# Substitutions in a minibinder for a Eubacteriales acetyltransferase

The target was an acetyltransferase from Eubacteriales.

Target sequence: MENYVFQNANEKDLEAIRALYASAIGSPGCTWDEGYPDAECTRADWIRGDLFCMKTAEGEIVGAIAVDADEIVGKLPCWTKELQPGAELARLVVKATYQNQGIAKQLLQSGMKELAQRGYGSVHFLVSKTNERALRAYEPLGFENRGEWFGYEHDWLCYEKAL

Starting binder: SAEARRKAYESLQSVLREARLELAGEDPERLERVIDKADEVMELYRAGKLEEGTRILEEAKEIYAQ

Predicted starting complex, target first:
Amino acid sequence: MENYVFQNANEKDLEAIRALYASAIGSPGCTWDEGYPDAECTRADWIRGDLFCMKTAEGEIVGAIAVDADEIVGKLPCWTKELQPGAELARLVVKATYQNQGIAKQLLQSGMKELAQRGYGSVHFLVSKTNERALRAYEPLGFENRGEWFGYEHDWLCYEKAL
Amino acid sequence: SAEARRKAYESLQSVLREARLELAGEDPERLERVIDKADEVMELYRAGKLEEGTRILEEAKEIYAQ
Repeated sequence: MENYVFQNANEKDLEAIRALYASAIGSPGCTWDEGYPDAECTRADWIRGDLFCMKTAEGEIVGAIAVDADEIVGKLPCWTKELQPGAELARLVVKATYQNQGIAKQLLQSGMKELAQRGYGSVHFLVSKTNERALRAYEPLGFENRGEWFGYEHDWLCYEKAL
Repeated sequence: SAEARRKAYESLQSVLREARLELAGEDPERLERVIDKADEVMELYRAGKLEEGTRILEEAKEIYAQ
């Protein structure tokens, strides 16, 4: 399997990461459109130090993941009180030509490792009920379904894992 | 402790956030120096060396304040 490097995104990486988000629009189960994730969202993730990417040895960006700061999601009642504080992983994307190589799993595992090192007790994320690819990627990693939530015009499943 | 790690990372992220907001587009060379120093701090925190990393974070703050 090829070696990929997981790292914080540099400011120079933002354009390529936005291109990955744009390329995913219209994929089965994708909830994104031209208004989200937009340039302001990507830059805000970078400003917080919460935007990460996966690169080839030659420096090509093949995927990205973010730690989200959405207070509405963070305050949902379904998250386990004993595992707080928790952190949200969001905006996972893998370049189409690199899909089905385990990169999504590596991004999730590396993101969880980062959050554990930061001292969080749990990680959570929302998955659209229609996103079968994401559901298949998350369930083998030991995430637990904590319920459903309707928000941002979509039906979500709420997944949580203790760190 | 987990709380100590969270506070250390929050302090580092606060410095980086302010530097990125104020220096990006205005003083990119100083921003790069702040980021380089913060990367050193981050490596120390990942190694569990919170006190050493916090001392180096003061250097990043000094660069930012120049």

All structures and binding effects described here were predicted by computation, not measured.

## Step 1: Y9D

Y9D replaced a tyrosine in the binder's first helix that rested against the target's Q117 and R118. On the prediction, I'd call it a loser for binding, by a wide margin. The variant could not be placed reliably on the target. Aspartate might seem a natural partner for R118, but a short, charged side chain probably could not replace the broad surface of a ring.

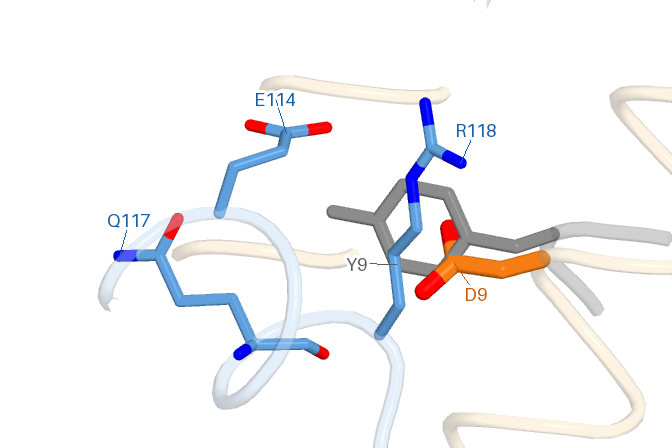
Y9D beside target E114, Q117 and R118, with the old side chain in gray, the new one in orange and target residues in blue. The close-ups each come from a single predicted structure, whose polar contacts are dashed; the text follows the consensus of the predictions, so the two can differ.

## Step 2: A2Y

Near the start of the same helix, A2 sat against G119 in a target loop. For the A2Y variant, we'd expect weaker binding than for the best design so far, still the starting sequence. Again no dependable pose emerged. A rigid aromatic ring may have been hard to fit so close to the target's backbone.

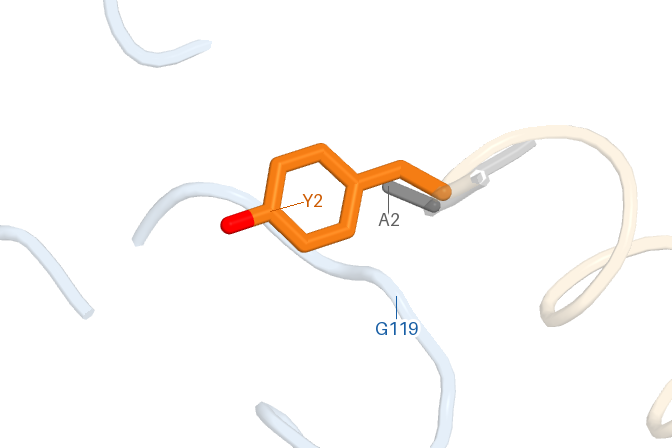
A2Y with target G119.

## Step 3: R6L

The binder's R6 touched target P85 and G119, hydrogen-bonded to the G119 backbone, and shared a backbone-to-backbone hydrogen bond with R118. Introducing R6L raised the predicted affinity, and the substitution was carried forward.

Leucine gave up the bond to G119 but kept the one to R118, and nestled against P85, R118, G119 and Y120. The binder's Y9 also gained a hydrogen bond to R118. With proline and tyrosine nearby, this patch apparently valued a compact hydrophobic group more than arginine's polar contact.

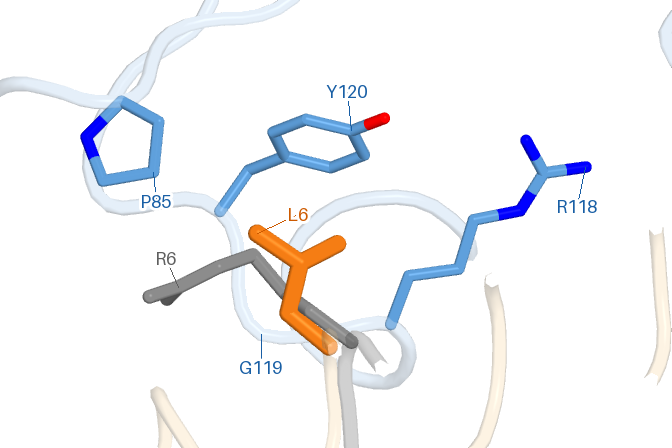
R6L among target P85, R118, G119 and Y120.

## Step 4: Y9W/Q13L

This step changed two first-helix residues. Y9 lay against target R118 and hydrogen-bonded to it, while Q13 touched target R48 and hydrogen-bonded to its backbone. Together, Y9W/Q13L greatly strengthened modelled binding, and both were kept.

W9 lay against R118 without the hydrogen bond, and L13 only grazed R48, G49, D50 and R118. Elsewhere, the binder's R46 gained a hydrogen bond to target N8 but came near the like-charged R118, and the binder's R20 lost its bond to the I47 backbone. Tryptophan offers arginine a large aromatic face, and leucine may have covered the neighboring surface, but the credit could not be divided between them.

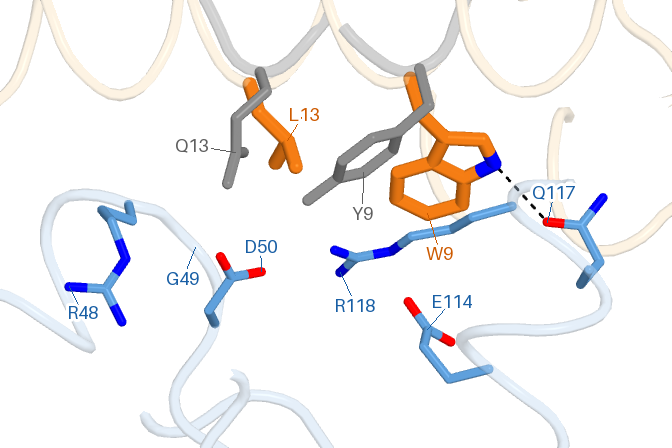
Y9W/Q13L with target R48, G49, D50, E114, Q117 and R118.

## Step 5: R20Y

Farther along the first helix, R20 leaned on W46 and I47 in a target helix and hydrogen-bonded to the W46 backbone. R20Y came out as a much worse binder in the prediction and was dropped. Tyrosine still touched W46 but lost both I47 and the hydrogen bond. Arginine's flexible chain and hydrogen-donating tip probably suited that backbone carbonyl better than a stiff ring did.

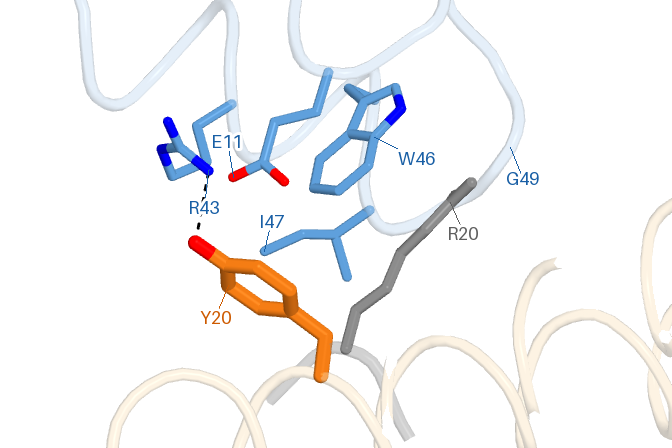
R20Y near target E11, R43, W46, I47 and G49.

## Step 6: A2N

A2N put a small amide in place of the alanine touching target G119. The model expected binding to hold, so the best design so far was unchanged. Asparagine kept the G119 contact, suggesting that the site tolerated some polarity. The binder's R5 lost a hydrogen bond to the target's A116 backbone at no evident cost.

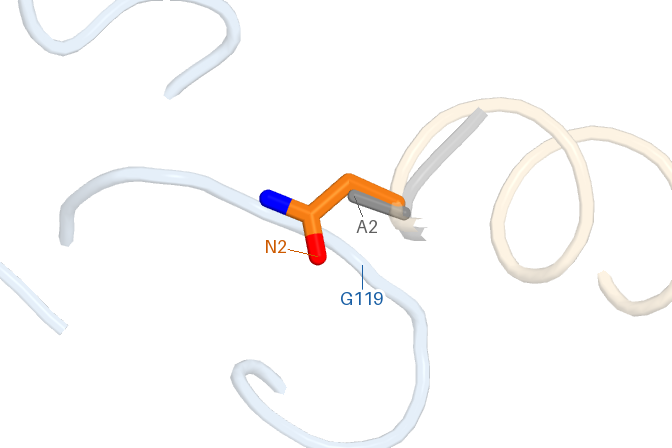
A2N with target G119.

## Step 7: L21Y

L21Y enlarged a first-helix leucine that rested on target I47. Going by the model, I'd call this one a loser for binding, and leucine stayed. Tyrosine made no lasting contact with the target. Leucine against isoleucine is a good hydrophobic match, and losing it was the likely cost.

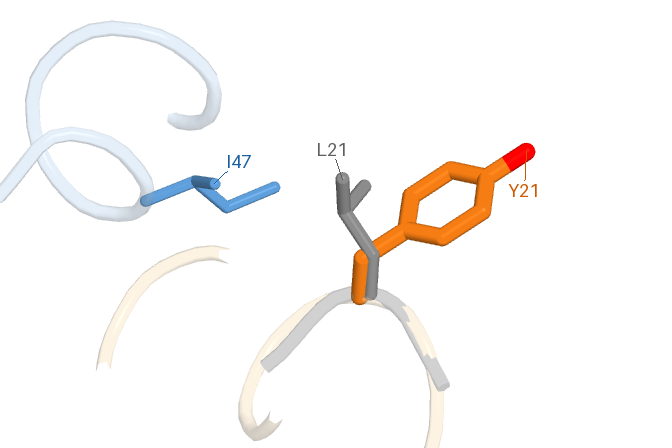
L21Y with target I47.

## Step 8: A24Y

A24, in the loop after the binder's first helix, only brushed target R43. With A24Y, we'd expect binding on par with the best design so far, and it was not adopted. Tyrosine reached both E11 and R43 on the target and hydrogen-bonded to E11. Those contacts brought no clear gain, perhaps because exposed charged residues are already well served by water.

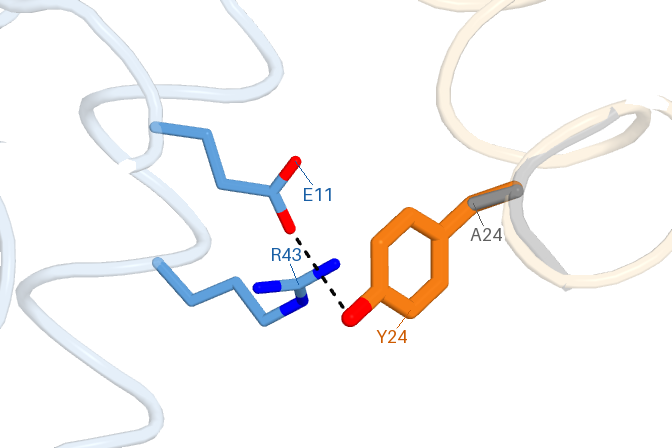
A24Y with target E11 and R43.

## Step 9: R17K

The binder's R17, also in the first helix, lay against target I47. Introducing R17K left the computed affinity about where it was, and arginine was retained. Lysine touched I47 too, which suggested that the contact relied on the hydrocarbon stretch both side chains share.

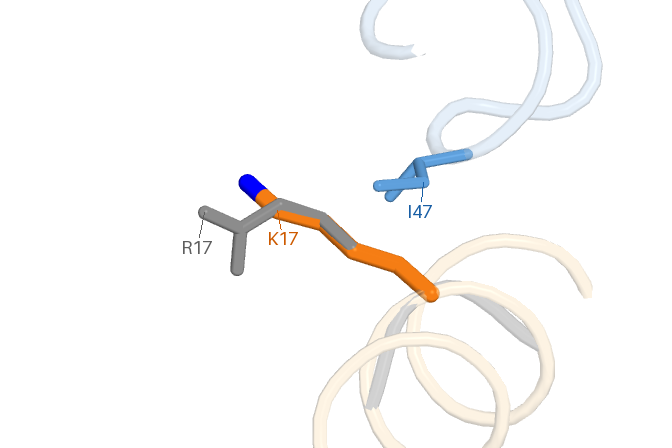
R17K with target I47.

## Step 10: L13A

L13A shortened the binder leucine that lightly touched target R48, G49, D50 and R118. This truncation sharply weakened predicted binding and was discarded.

Alanine kept only a faint contact with R48, and the return of the bond from binder R20 to the I47 backbone did not compensate. Leucine evidently mattered more than its light contacts implied, possibly by filling space between the target's R48 and R118 regions. This showed its advantage over alanine, though not over the original glutamine.

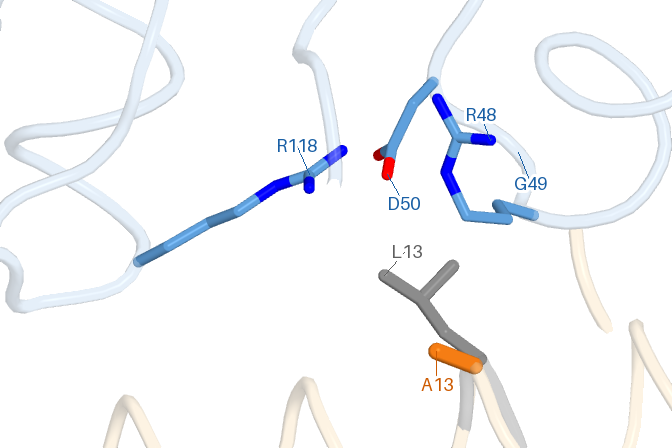
L13A with target R48, G49, D50 and R118.

## Step 11: A2S

A2S added a hydroxyl to the binder alanine beside target G119. The prediction was essentially no change in binding, so alanine remained. Serine preserved the contact, as asparagine had, consistent with a position that was indifferent to modest polar groups.

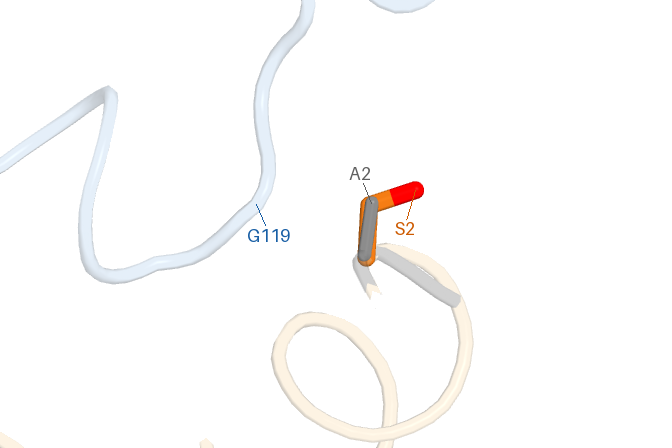
A2S with target G119.

## Step 12: I35D

I35 sat in the binder's second helix and had no regular contact with the target. For I35D, the model expected binding to rise, and this became the best design so far.

Aspartate made no regular contact either. The binder's R46 was no longer close to target R118, but that repulsive pairing had also vanished with L21Y and L13A, which both fared worse. The contacts did not explain the gain, though an indirect effect on the binder's fold or overall charge was possible.

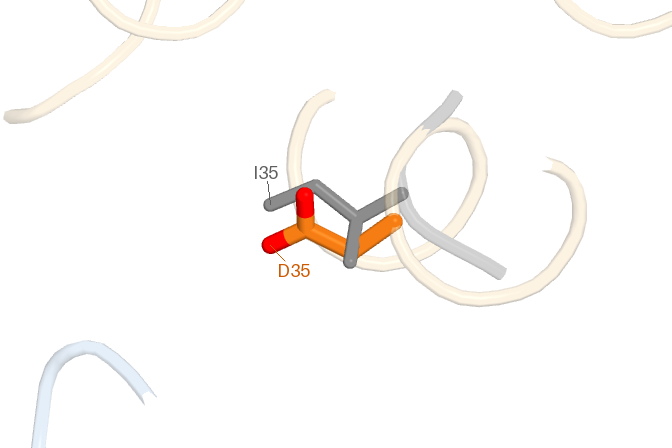
I35D, with no target residue near enough to be drawn.

## Step 13: L16M

L16M swapped a first-helix leucine that skimmed target I47 and G49. From the modelling, I'd call it neutral for binding, and it was not kept. Methionine made the same light contacts, as seemed reasonable for a hydrophobic residue of similar size.

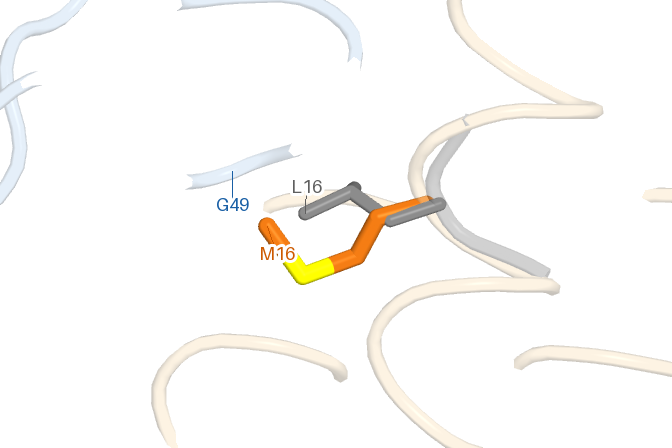
L16M with target G49.

## Step 14: R46D

In the binder's second helix, R46 formed a salt bridge with target E114, hydrogen-bonded to N8 and touched Q117. For R46D, we'd expect far weaker binding than for the best design so far, so arginine stayed.

Aspartate lost all of those interactions and put a negative charge near E114. The binder's R5 also lost its bond to the A116 backbone. Turning attraction into repulsion, with a much shorter side chain, was the likeliest cause.

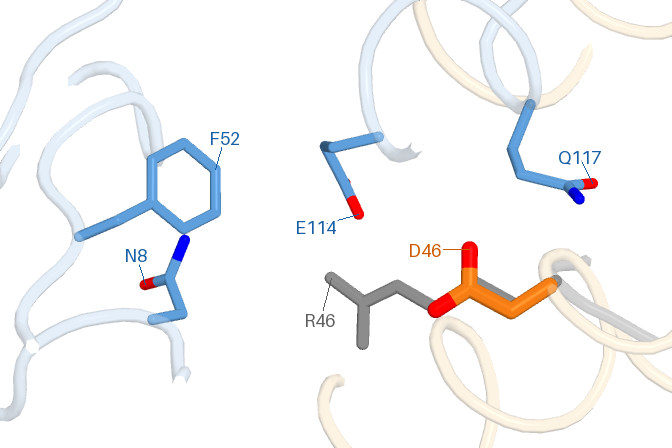
R46D with target N8, F52, E114 and Q117.

## Step 15: R20D

R20D replaced the binder arginine that bonded to the target's W46 backbone and rested on W46 and I47. Introducing it lowered predicted affinity steeply, and it was set aside. The model found no trustworthy arrangement for the complex. Aspartate lacks arginine's reach and cannot normally donate a hydrogen bond to a carbonyl, so it probably could do neither of arginine's jobs.

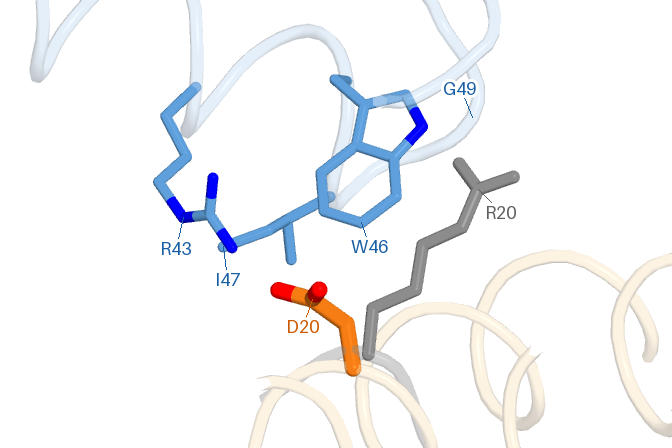
R20D laid onto the earlier design's pose, with target R43, W46, I47 and G49.

## Step 16: L6R/R20Y

This pair restored arginine at binder position 6 and put tyrosine at 20. L6 had touched target R118, G119 and Y120, while R20 had touched W46 and I47 and bonded to the W46 backbone. L6R/R20Y greatly weakened modelled binding, and neither was kept.

R6 regained its earlier P85 contact and G119 backbone bond, but no longer touched Y120. This time Y20 touched E11, R43, W46 and I47 and hydrogen-bonded to E11 and R43, yet it still lacked the W46 backbone bond. Binder R46 again neared R118. Both residues had been the poorer choice in single comparisons, so both may have contributed.

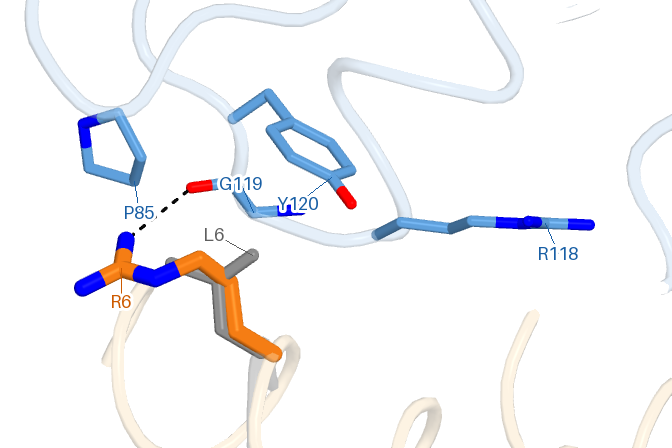
The L6R substitution with target P85, R118, G119 and Y120.

## Step 17: A2R

A2R put a long, charged side chain in place of the binder alanine touching target G119. The computed result was no real change in binding, and alanine stayed. Arginine kept that contact and added a hydrogen bond to the target's Q84 backbone without clear benefit. Since it was tolerated, tyrosine's trouble here probably came from shape or rigidity rather than size alone.

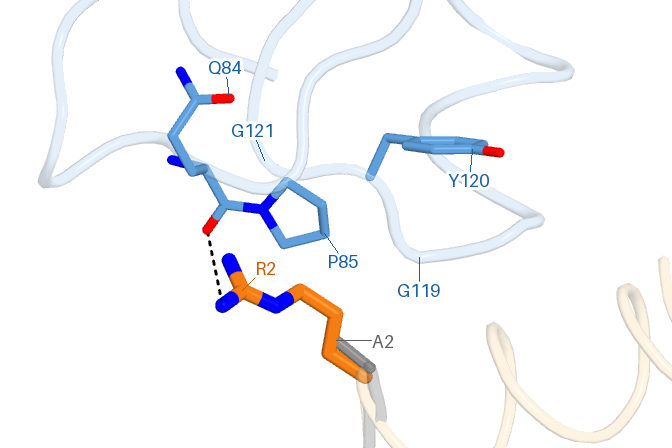
A2R with target Q84, P85, G119, Y120 and G121.

## What this target wants from a binder

The best design overall carried R6L/Y9W/Q13L/I35D. It had a confidently modelled interface and was predicted to bind far better than the starting sequence.

Final binder: SAEARLKAWESLLSVLREARLELAGEDPERLERVDDKADEVMELYRAGKLEEGTRILEEAKEIYAQ

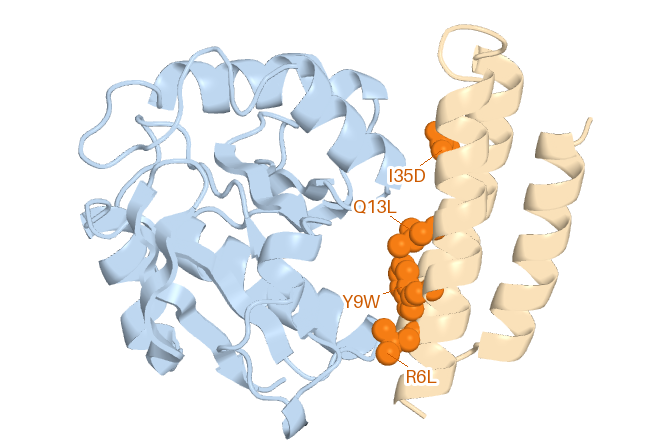
The final complex, with the target in pale blue, the binder in pale orange and side chains that differ from the start as orange spheres.

The predictions favored a first helix spanning two target patches. Around target R118, G119 and Y120, they favored leucine at binder position 6 and an aromatic ring at 9, best as tryptophan paired with leucine at 13. The binder's R5 bonded to the A116 and Q117 backbone there, but was never varied. Around target W46 and I47, they favored arginine at binder position 20 for the backbone hydrogen bond and leucine at 21 for hydrophobic contact. In the second helix, they favored arginine at 46 facing target E114, and aspartate at 35 for reasons that remained unclear.

Binder positions 16, 17 and 24 accepted the substitutions tried, as did position 2 apart from tyrosine, and extra hydrogen bonds at 2 and 24 earned no clear advantage. The predictions argued against aspartate at 9, 20 or 46, tyrosine at 2, 20 or 21, and trimming position 13 to alanine.